Student: The target is a PBP family phospholipid-binding protein from Beijerinckiaceae: MLEKMPPSGHLPRNVRPGLENLVYASDATEAPQSIRVESVAFDDHHPIPPLFTAEGESCSPPLRWRGVPDGAKAIVLIVEDADSPTPEPLVHALAWKTPGCDDDLIPGALTGKSAAIEGLRLGLNSFLTADWLPPDPPPGHGPHRYVFQVFAVDADAPKSEGAPDRTEVVNAMRGRVLAKGRLIGVYERAV

The starting design is a 93-residue minibinder: SSHLIKYMLKVLKFQFTNLGKRKKGLSPDDDDFDLDKDFDPIDLDDDEINRILRMLKSVIDKIEKAGDEEDEEVLEELEELYEKLMEVLEKRR

Computed backbone of the complex, before any changes:
Amino acid sequence: MLEKMPPSGHLPRNVRPGLENLVYASDATEAPQSIRVESVAFDDHHPIPPLFTAEGESCSPPLRWRGVPDGAKAIVLIVEDADSPTPEPLVHALAWKTPGCDDDLIPGALTGKSAAIEGLRLGLNSFLTADWLPPDPPPGHGPHRYVFQVFAVDADAPKSEGAPDRTEVVNAMRGRVLAKGRLIGVYERAV
Amino acid sequence: SSHLIKYMLKVLKFQFTNLGKRKKGLSPDDDDFDLDKDFDPIDLDDDEINRILRMLKSVIDKIEKAGDEEDEEVLEELEELYEKLMEVLEKRR
């Protein structure tokens, strides 16, 4: 009984991966947190408008970043759900963008079927498509933190033949991050 | 915990479906793909298999740690799938 028995209402502590399991918190991306990441659509730690979620138009939100240091070759964008009920944060978007400078993304820029953006290469989300995976958290699970992570890197893009995944992107960045920043949007679905 | 297991299984199902569609030259939006009929793990390359195995191992570990008897059948199915994918990798060595 004791060996087989989690309490019926008890959930494992790692049901939500947490901010500590993001790429942003990894030793691979240690760097000054000097990039300011913002969206005109929502404030840091505030709700992502439903327009950008599975309950709306499913397009990626607008994003801007400022404070990219000289010498950056590229910007890496990674969007992760810190609260997904998965062992690791669910990846909602990956992108590698050249040149490495202050820049903006228009709404829908990360949606693979939309218009091509110069210098922007999409990687694989956790559903293994090169696309914006819109927030679609389980109803009643509570708020989820979607963390828009921007890394200025002195590195070349992964050499994979197709769209790179999270592991390939992190390996390409390892030890090459000059600066980073993040923006947190919150989304919740009621039962 | 079955609520969360169902979510993780949904993620796995979409991963398999999107990989299978890609191997057949279909878009993610194509409705003519049936995972049970059209998917064969031998069509995946080693990197694709390893991506699935990492998620699958994590799901199996969580179910085992939870220890709920109602999850035993799902656990056995996941373990069989894990072993099947490992066999595909082994035969390629």
């Amino acid at each position: 009984m004791l060996e087989k028995m989690p309490p019926s209402g008890h959930l494992p502590r790692n049901v939500r991966p947490g901010l500590e399991n993001l790429v942003y918190a990894s030793d691979a991306t240690e760097a000054p947190q000097s990039i300011r990441v913002e969206s005109v659509a929502f404030d840091d730690h505030h709700p992502i408008p439903p327009l950008f979620t599975a309950e709306g138009e499913s397009c990626s939100p607008p994003l801007r970043w400022r404070g990219v240091p000289d010498g950056a070759k590229a910007i890496v964008l990674i969007v992760e759900d810190a609260d997904s009920p998965t062992p690791e944060p669910l990846v909602h978007a990956l992108a590698w963008k050249t040149p490495g400078c202050d820049d903006d993304l228009i709404p829908g820029a990360l949606t693979g079927k939309s218009a091509a953006i110069e210098g922007l290469r999409l990687g694989l989300n956790s559903f293994l498509t090169a696309d914006w995976l819109p927030p679609d958290p389980p109803p009643g699970h509570g708020p989820h933190r979607y963390v828009f992570q921007v890394f200025a890197v002195d590195a070349d893009a992964p050499k994979s033949e197709g769209a790179p995944d999270r592991t390939e992107v992190v390996n390409a960045m390892r030890g090459r991050v000059l600066a980073k920043g993040r923006l947190i949007g919150v989304y919740e679905r009621a039962v | 915990s079955s609520h969360l297991i169902k979510y993780m299984l949904k993620v796995l199902k979409f991963q398999f479906t999107n990989l299978g569609k890609r191997k057949k030259g279909l878009s993610p939006d194509d409705d003519d793909f049936d995972l049970d009929k059209d998917f064969d793990p031998i069509d995946l390359d080693d990197d694709e298999i390893n991506r699935i195995l990492r998620m699958l191992k994590s799901v199996i570990d969580k179910i085992e740690k939870a220890g709920d008897e109602e999850d035993e059948e799902v656990l056995e199915e996941l373990e069989e799938l894990y072993e099947k994918l490992m066999e595909v990798l082994e035969k390629r060595r």

Where do they meet?

Tutor: Mostly on target loops. The binder's first helix lies against target Pro85 to Pro87, Ser126 to Thr129, Asp136 and Pro138, plus Leu90 on a strand. Its second helix also reaches target Thr86 and Pro87. All structures and outcomes here are computed, not measured.

Student: Binder Leu4, in the first helix, rests against target Val15 and Pro85. True or false: Leu4 to Lys strengthens binding.

Tutor: False; predicted binding gets weaker. No reliable pose emerges, but a charged side chain probably suits this nonpolar patch poorly.

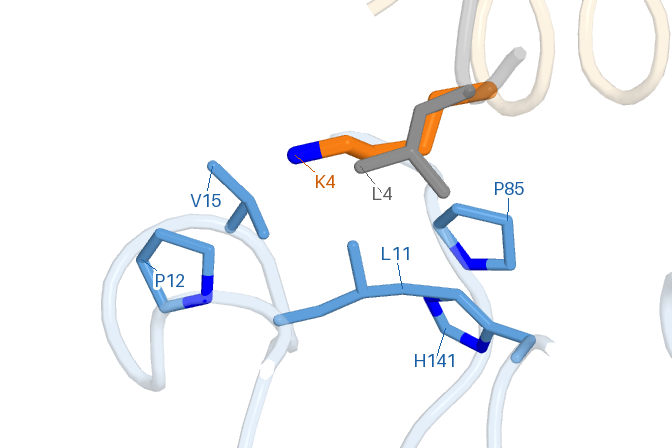
Leu4 to Lys, with the old side chain gray, the new one orange, and target residues, including Val15, Pro85 and His141, blue. Dashes in these pictures mark polar contacts in a single prediction; the description keeps to bonds found in a majority of the models.

Student: Binder Gln15, in the same helix, hydrogen-bonds to the backbone of target Ser126 and contacts Phe127 and Leu128. Does Gln15 to Arg compromise recognition?

Tutor: Yes, severely, in the prediction. The candidate's placement is uncertain, though arginine may be too long to fit where glutamine's amide meets the loop.

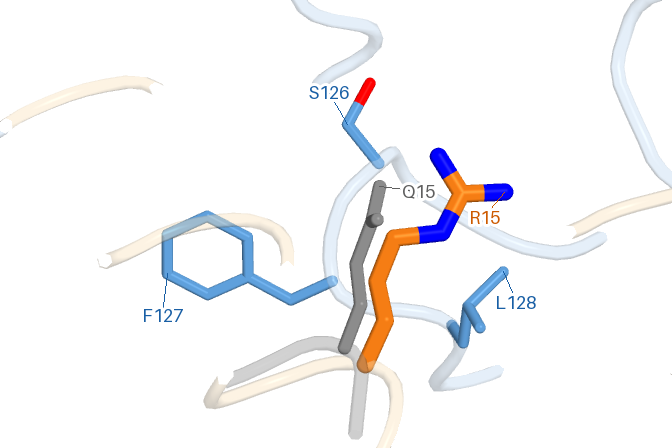
Gln15 to Arg, beside target Ser126, Phe127 and Leu128.

Student: Farther along, binder Arg22 hydrogen-bonds to the backbone of target Leu128. How does Arg22 to Phe look?

Tutor: Very poor; modelled binding deteriorates sharply, leaving no trustworthy pose. A rigid ring presumably cannot replace arginine's flexible reach and polar tip.

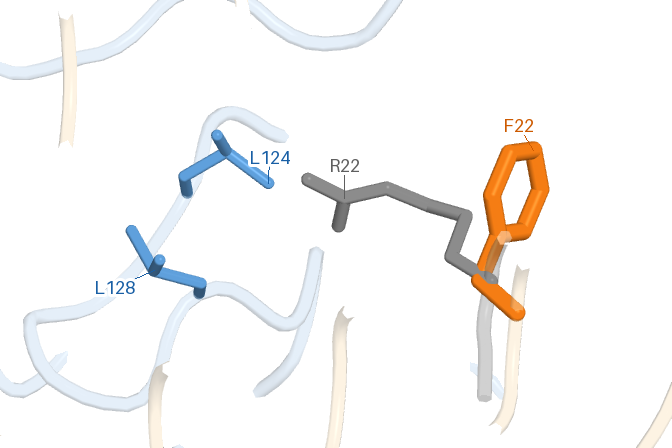
Arg22 to Phe, with target Leu124 and Leu128.

Student: Binder Lys65, in the second helix, has no stable target contact. In what direction, if any, would Lys65 to Glu move binding?

Tutor: Upward, by prediction, so this becomes the current lead. The pose shifts: binder His3 gains contact with target Pro139, and binder Met8 with target Pro85. Binder Arg22 trades its hydrogen bond for packing against target Leu128, while binder Gln15 and Asn18 stop packing against target Leu128 and Thr129, respectively. Glu65 itself has no steady partner, so removing a positive charge may help indirectly.

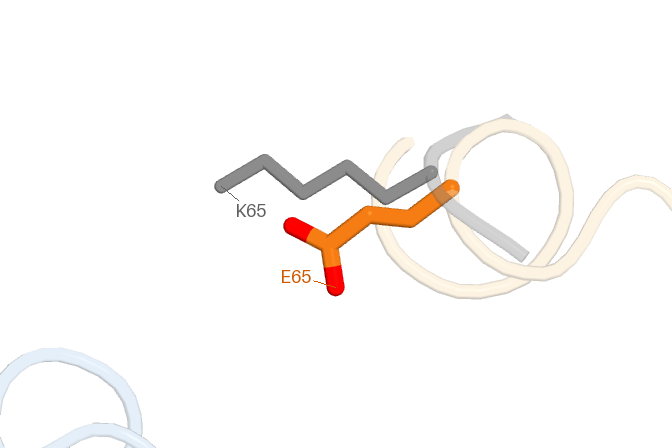
Lys65 to Glu, with the old binder laid onto the new pose and no target residue close enough to draw.

Student: Binder Val11, in the first helix, now sits against target Phe127. Would the Val11 to Tyr candidate bind less well than the current lead?

Tutor: Yes, it is predicted to bind far less well. There is no dependable pose, but tyrosine is probably too bulky for this spot.

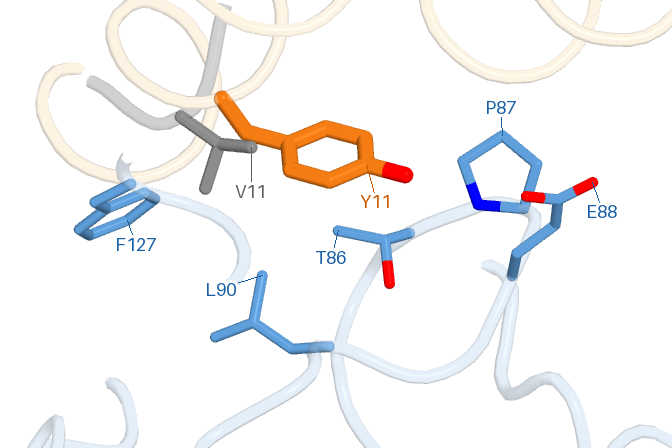
Val11 to Tyr, among target Thr86, Pro87, Glu88, Leu90 and Phe127.

Student: Binder Gln15 now only grazes target Leu90, Ser126 and Leu128. What does Gln15 to Gly do to binding?

Tutor: It greatly weakens predicted binding, and the binder cannot be placed with confidence. Glycine removes the amide and tends to loosen helices. Since arginine also fares badly, glutamine's particular size and polarity seem to matter.

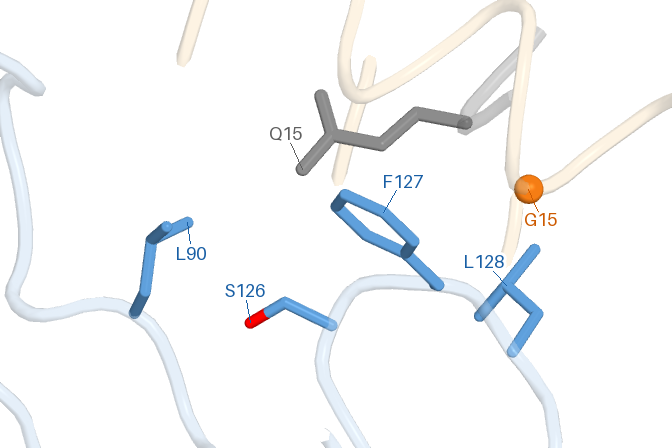
Gln15 to Gly, with target Leu90, Ser126, Phe127 and Leu128.

Student: Binder Arg22 currently leans on target Leu128. True or false: Arg22 to Lys strengthens binding.

Tutor: False; computed binding gets weaker. Lys22 makes no lasting contact, and the pose shifts, bringing binder Tyr7 against target Leu90. Positive charge alone appears insufficient; arginine's longer reach and broad guanidinium group may supply what both lysine and phenylalanine lack.

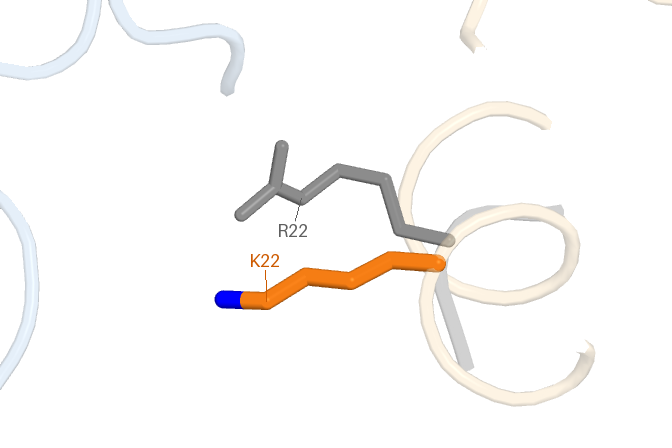
Arg22 to Lys, with the old binder overlaid on the new pose and no target residue near enough to show.

Student: Binder Lys62, in the second helix, brushes target Pro12 and Val15. Does Lys62 to Glu compromise recognition?

Tutor: No, predicted recognition improves, and the current lead now carries Glu62 alongside Glu65. Glu62 lightly touches target Arg13 and Asn14. A long acidic side chain plausibly suits that arginine's surroundings better than lysine, although the contact is marginal.

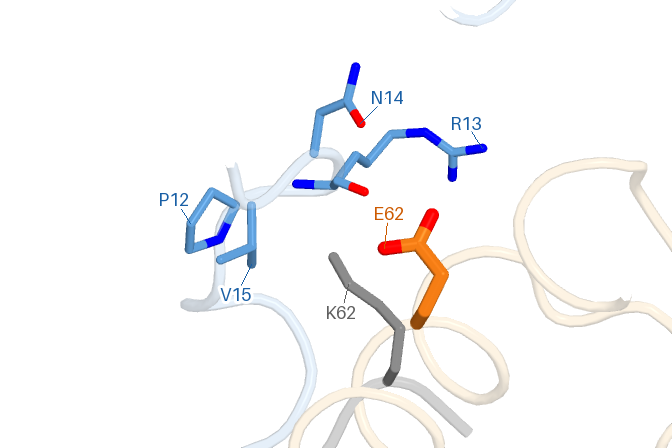
Lys62 to Glu, near target Pro12, Arg13, Asn14 and Val15.

Student: Given that binder Glu62 only skims target Arg13 and Asn14, how does Glu62 to Phe look?

Tutor: Very poor; expected binding falls steeply. Phe62 settles against target Pro12 and binder Leu4 gains target His141, but binder Arg22 loses target Leu128. The added packing apparently cannot make up for losing that contact and the glutamate.

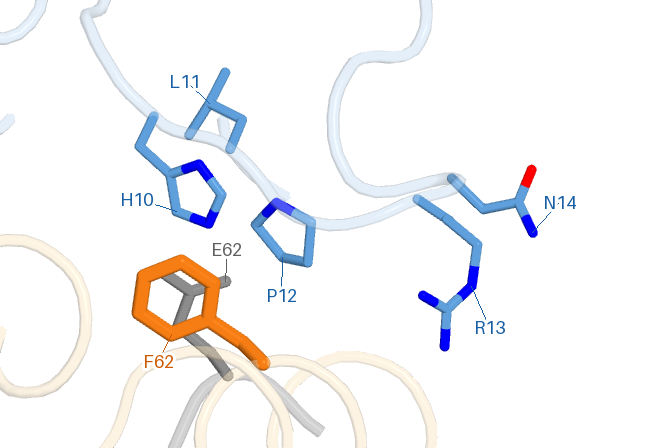
Glu62 to Phe, alongside the target stretch from His10 to Asn14.

Student: Binder Glu64, also in the second helix, has no consistent target partner. Which way, if any, would Glu64 to Tyr move binding?

Tutor: Neither way; predicted binding stays about level, and the current lead keeps Glu64. Tyrosine finds no partner either, which probably explains the indifference.

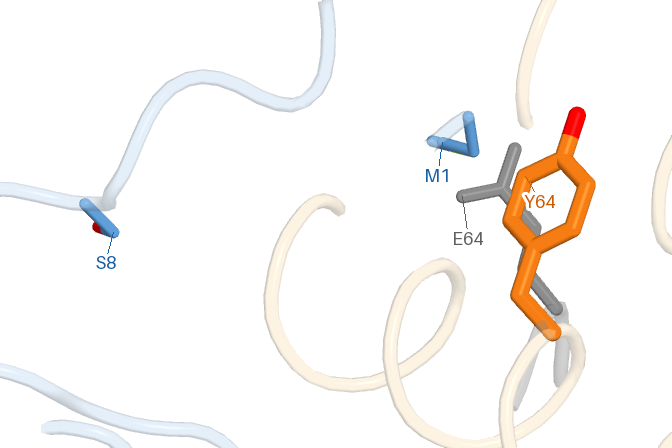
Glu64 to Tyr, with target Met1 and Ser8.

Student: Binder Tyr7, in the first helix, nestles against target Pro85, Pro137 and Pro138. Would the Tyr7 to Leu candidate bind less well than the current lead?

Tutor: Yes, far less well in the prediction, with no credible pose. Aromatic rings often stack favorably against prolines, and leucine probably cannot reproduce that broad, flat surface.

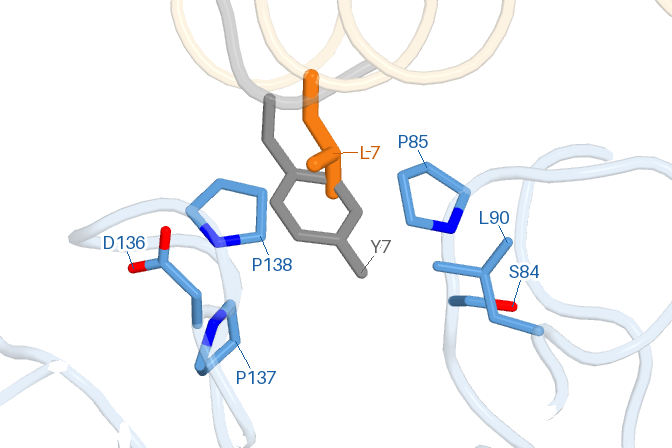
Tyr7 to Leu, with target residues including Pro85, Pro137 and Pro138.

Student: Binder Ala66, in the second helix, makes no sustained contact. What does Ala66 to Tyr do to binding?

Tutor: Nothing notable; modelled binding holds steady, and the edit is not kept. Tyr66 does hydrogen-bond to target Arg13 and lie against it, so the contacts do not explain the flat result.

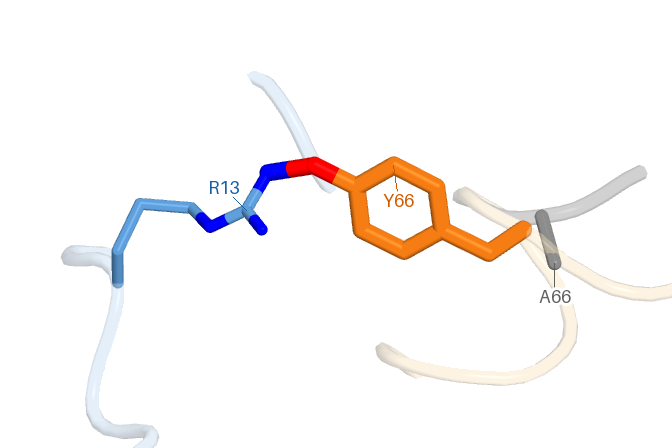
Ala66 to Tyr, beside target Arg13.

Student: Back to binder Glu62, with its light touch on target Arg13 and Asn14. True or false: Glu62 to Asp strengthens binding.

Tutor: False; predicted binding gets much weaker. Asp62 presses against target Arg13 in a shifted pose. Binder Tyr7 gains target Leu90, and binder Asp29 and Arg51 form salt bridges with target Lys113 and Asp165. However, binder His3, Arg22 and Arg54 lose their packing against target Pro139, Leu128 and Pro87, respectively. The charge is unchanged, so the shorter side chain may be drawing the binder into a less favorable position.

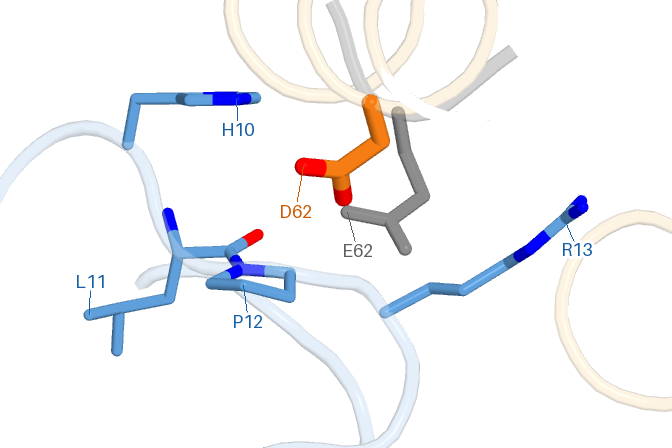
Glu62 to Asp, with the old binder laid onto the new pose, near target His10 to Arg13.

Student: Binder Val11 contacts target Leu90 and Phe127 in the current lead. Does Val11 to Leu compromise recognition?

Tutor: Yes, computed recognition suffers badly. Leucine touches the same residues, but the pose moves. Together with the tyrosine result, this suggests a tight space that accepts compact valine and resists larger side chains, even hydrophobic ones.

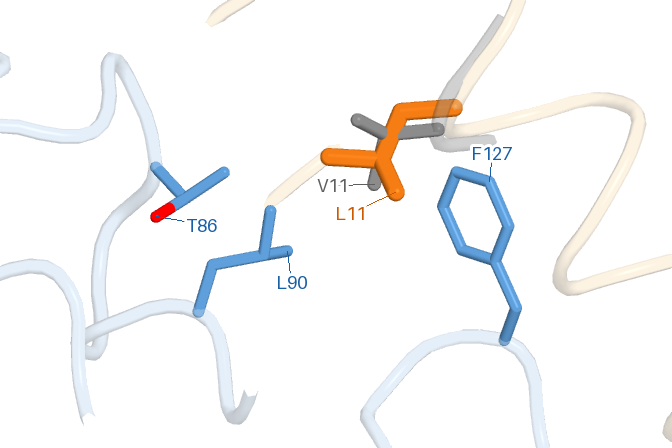
Val11 to Leu, with target Thr86, Leu90 and Phe127.

Student: Binder Glu65 now lies against target Arg13. How does Glu65 to Gln look?

Tutor: Unremarkable, with predicted binding essentially unchanged, so Glu65 stays. Glutamine keeps the same contact. The earlier gain at this position may therefore owe more to removing lysine than to adding a negative charge.

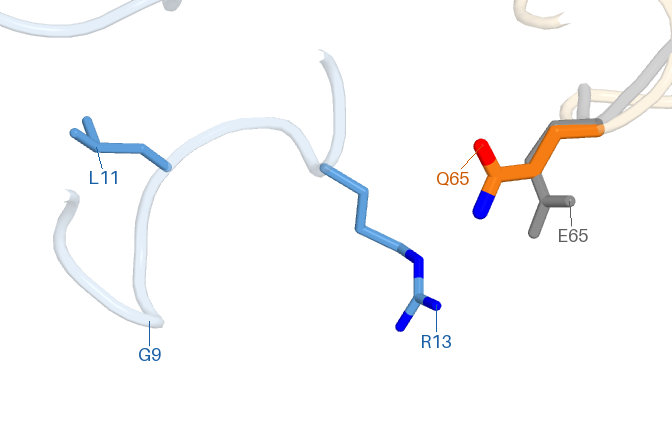
Glu65 to Gln, near target Gly9, Leu11 and Arg13.

Student: Binder Tyr82, in the third helix, just reaches target Glu3 and Met5. In what direction, if any, would Tyr82 to Met move binding?

Tutor: No real direction; the prediction stays put, and Tyr82 remains. Methionine has no steady target contact, suggesting those glancing touches contribute little.

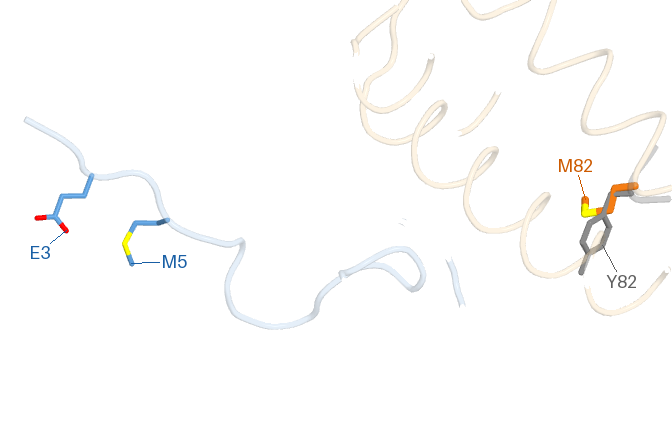
Tyr82 to Met, with target Glu3 and Met5.

Student: Binder Phe16 is in the first helix but has no regular contact with the target. Would the Phe16 to Met candidate bind less well than the current lead?

Tutor: No, it is predicted to bind better, and it becomes the current lead. Met16 has no regular target contact either, so the contacts offer no explanation. Perhaps flexible methionine helps the helix settle against the rest of the binder.

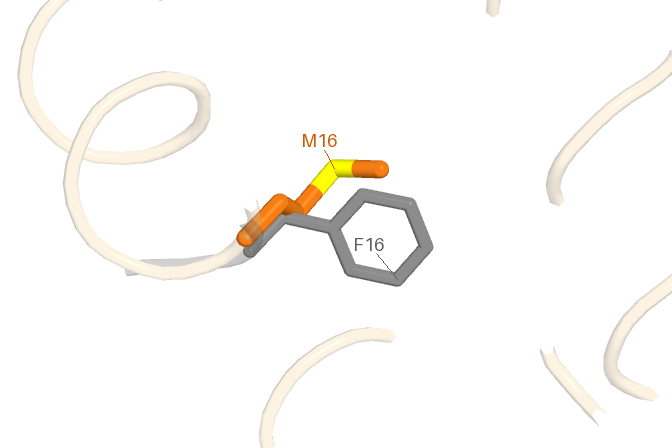
Phe16 to Met, with no target residue close enough to draw.

Student: Which design is best overall?

Tutor: The one combining Phe16 to Met, Lys62 to Glu and Lys65 to Glu. Its predicted binding is far better than the starting design's, and its interface is modelled with confidence. Its sequence is: SSHLIKYMLKVLKFQMTNLGKRKKGLSPDDDDFDLDKDFDPIDLDDDEINRILRMLKSVIDEIEEAGDEEDEEVLEELEELYEKLMEVLEKRR

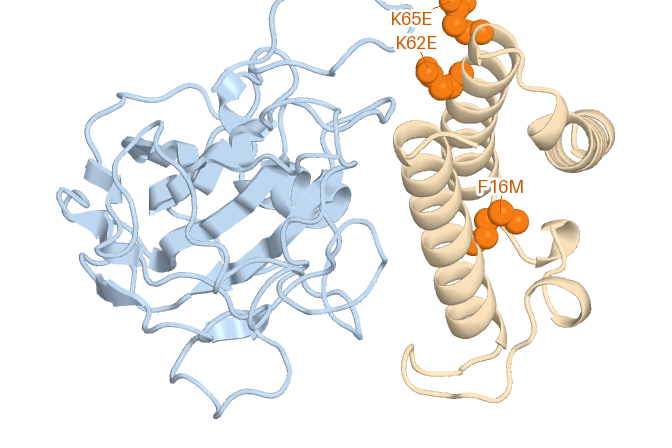
The whole final complex, with the target pale blue, the binder pale orange, and the side chains that differ from the start as orange spheres.

Student: So what does this target want from a binder?

Tutor: The predictions favor a first helix closely fitted to the target's loops. That means aromatic Tyr7 against target Pro85, Pro137 and Pro138, nonpolar Leu4 against target Pro85, and compact Val11 against target Phe127. They also favor binder Gln15, whose amide hydrogen-bonds to the backbone of target Ser126, and long Arg22 reaching target Leu128.

Other contacts in the final model are untested by edits. Binder Lys10 forms a salt bridge with target Asp136, binder Phe14 and Asn18 engage target Phe127, and binder Leu19 covers target Leu128. From the second helix, Arg54, Met55 and Ser58 meet the target's Thr86 to Glu88 stretch.

Near target Arg13, the predictions prefer glutamate specifically at binder position 62. At position 65, glutamate forms a salt bridge with that arginine in the final model, though glutamine does about as well where tried. Methionine is preferred to phenylalanine at binder position 16, for unclear reasons.

Student: And what should a binder avoid?

Tutor: The predictions disfavor lysine at binder positions 4, 62 and 65, leucine at 7, larger side chains at 11, arginine or glycine at 15, and phenylalanine at 22 or 62. Even conservative edits such as Val11 to Leu, Arg22 to Lys and Glu62 to Asp lower predicted binding, so side-chain length and shape appear to matter alongside charge and hydrophobicity.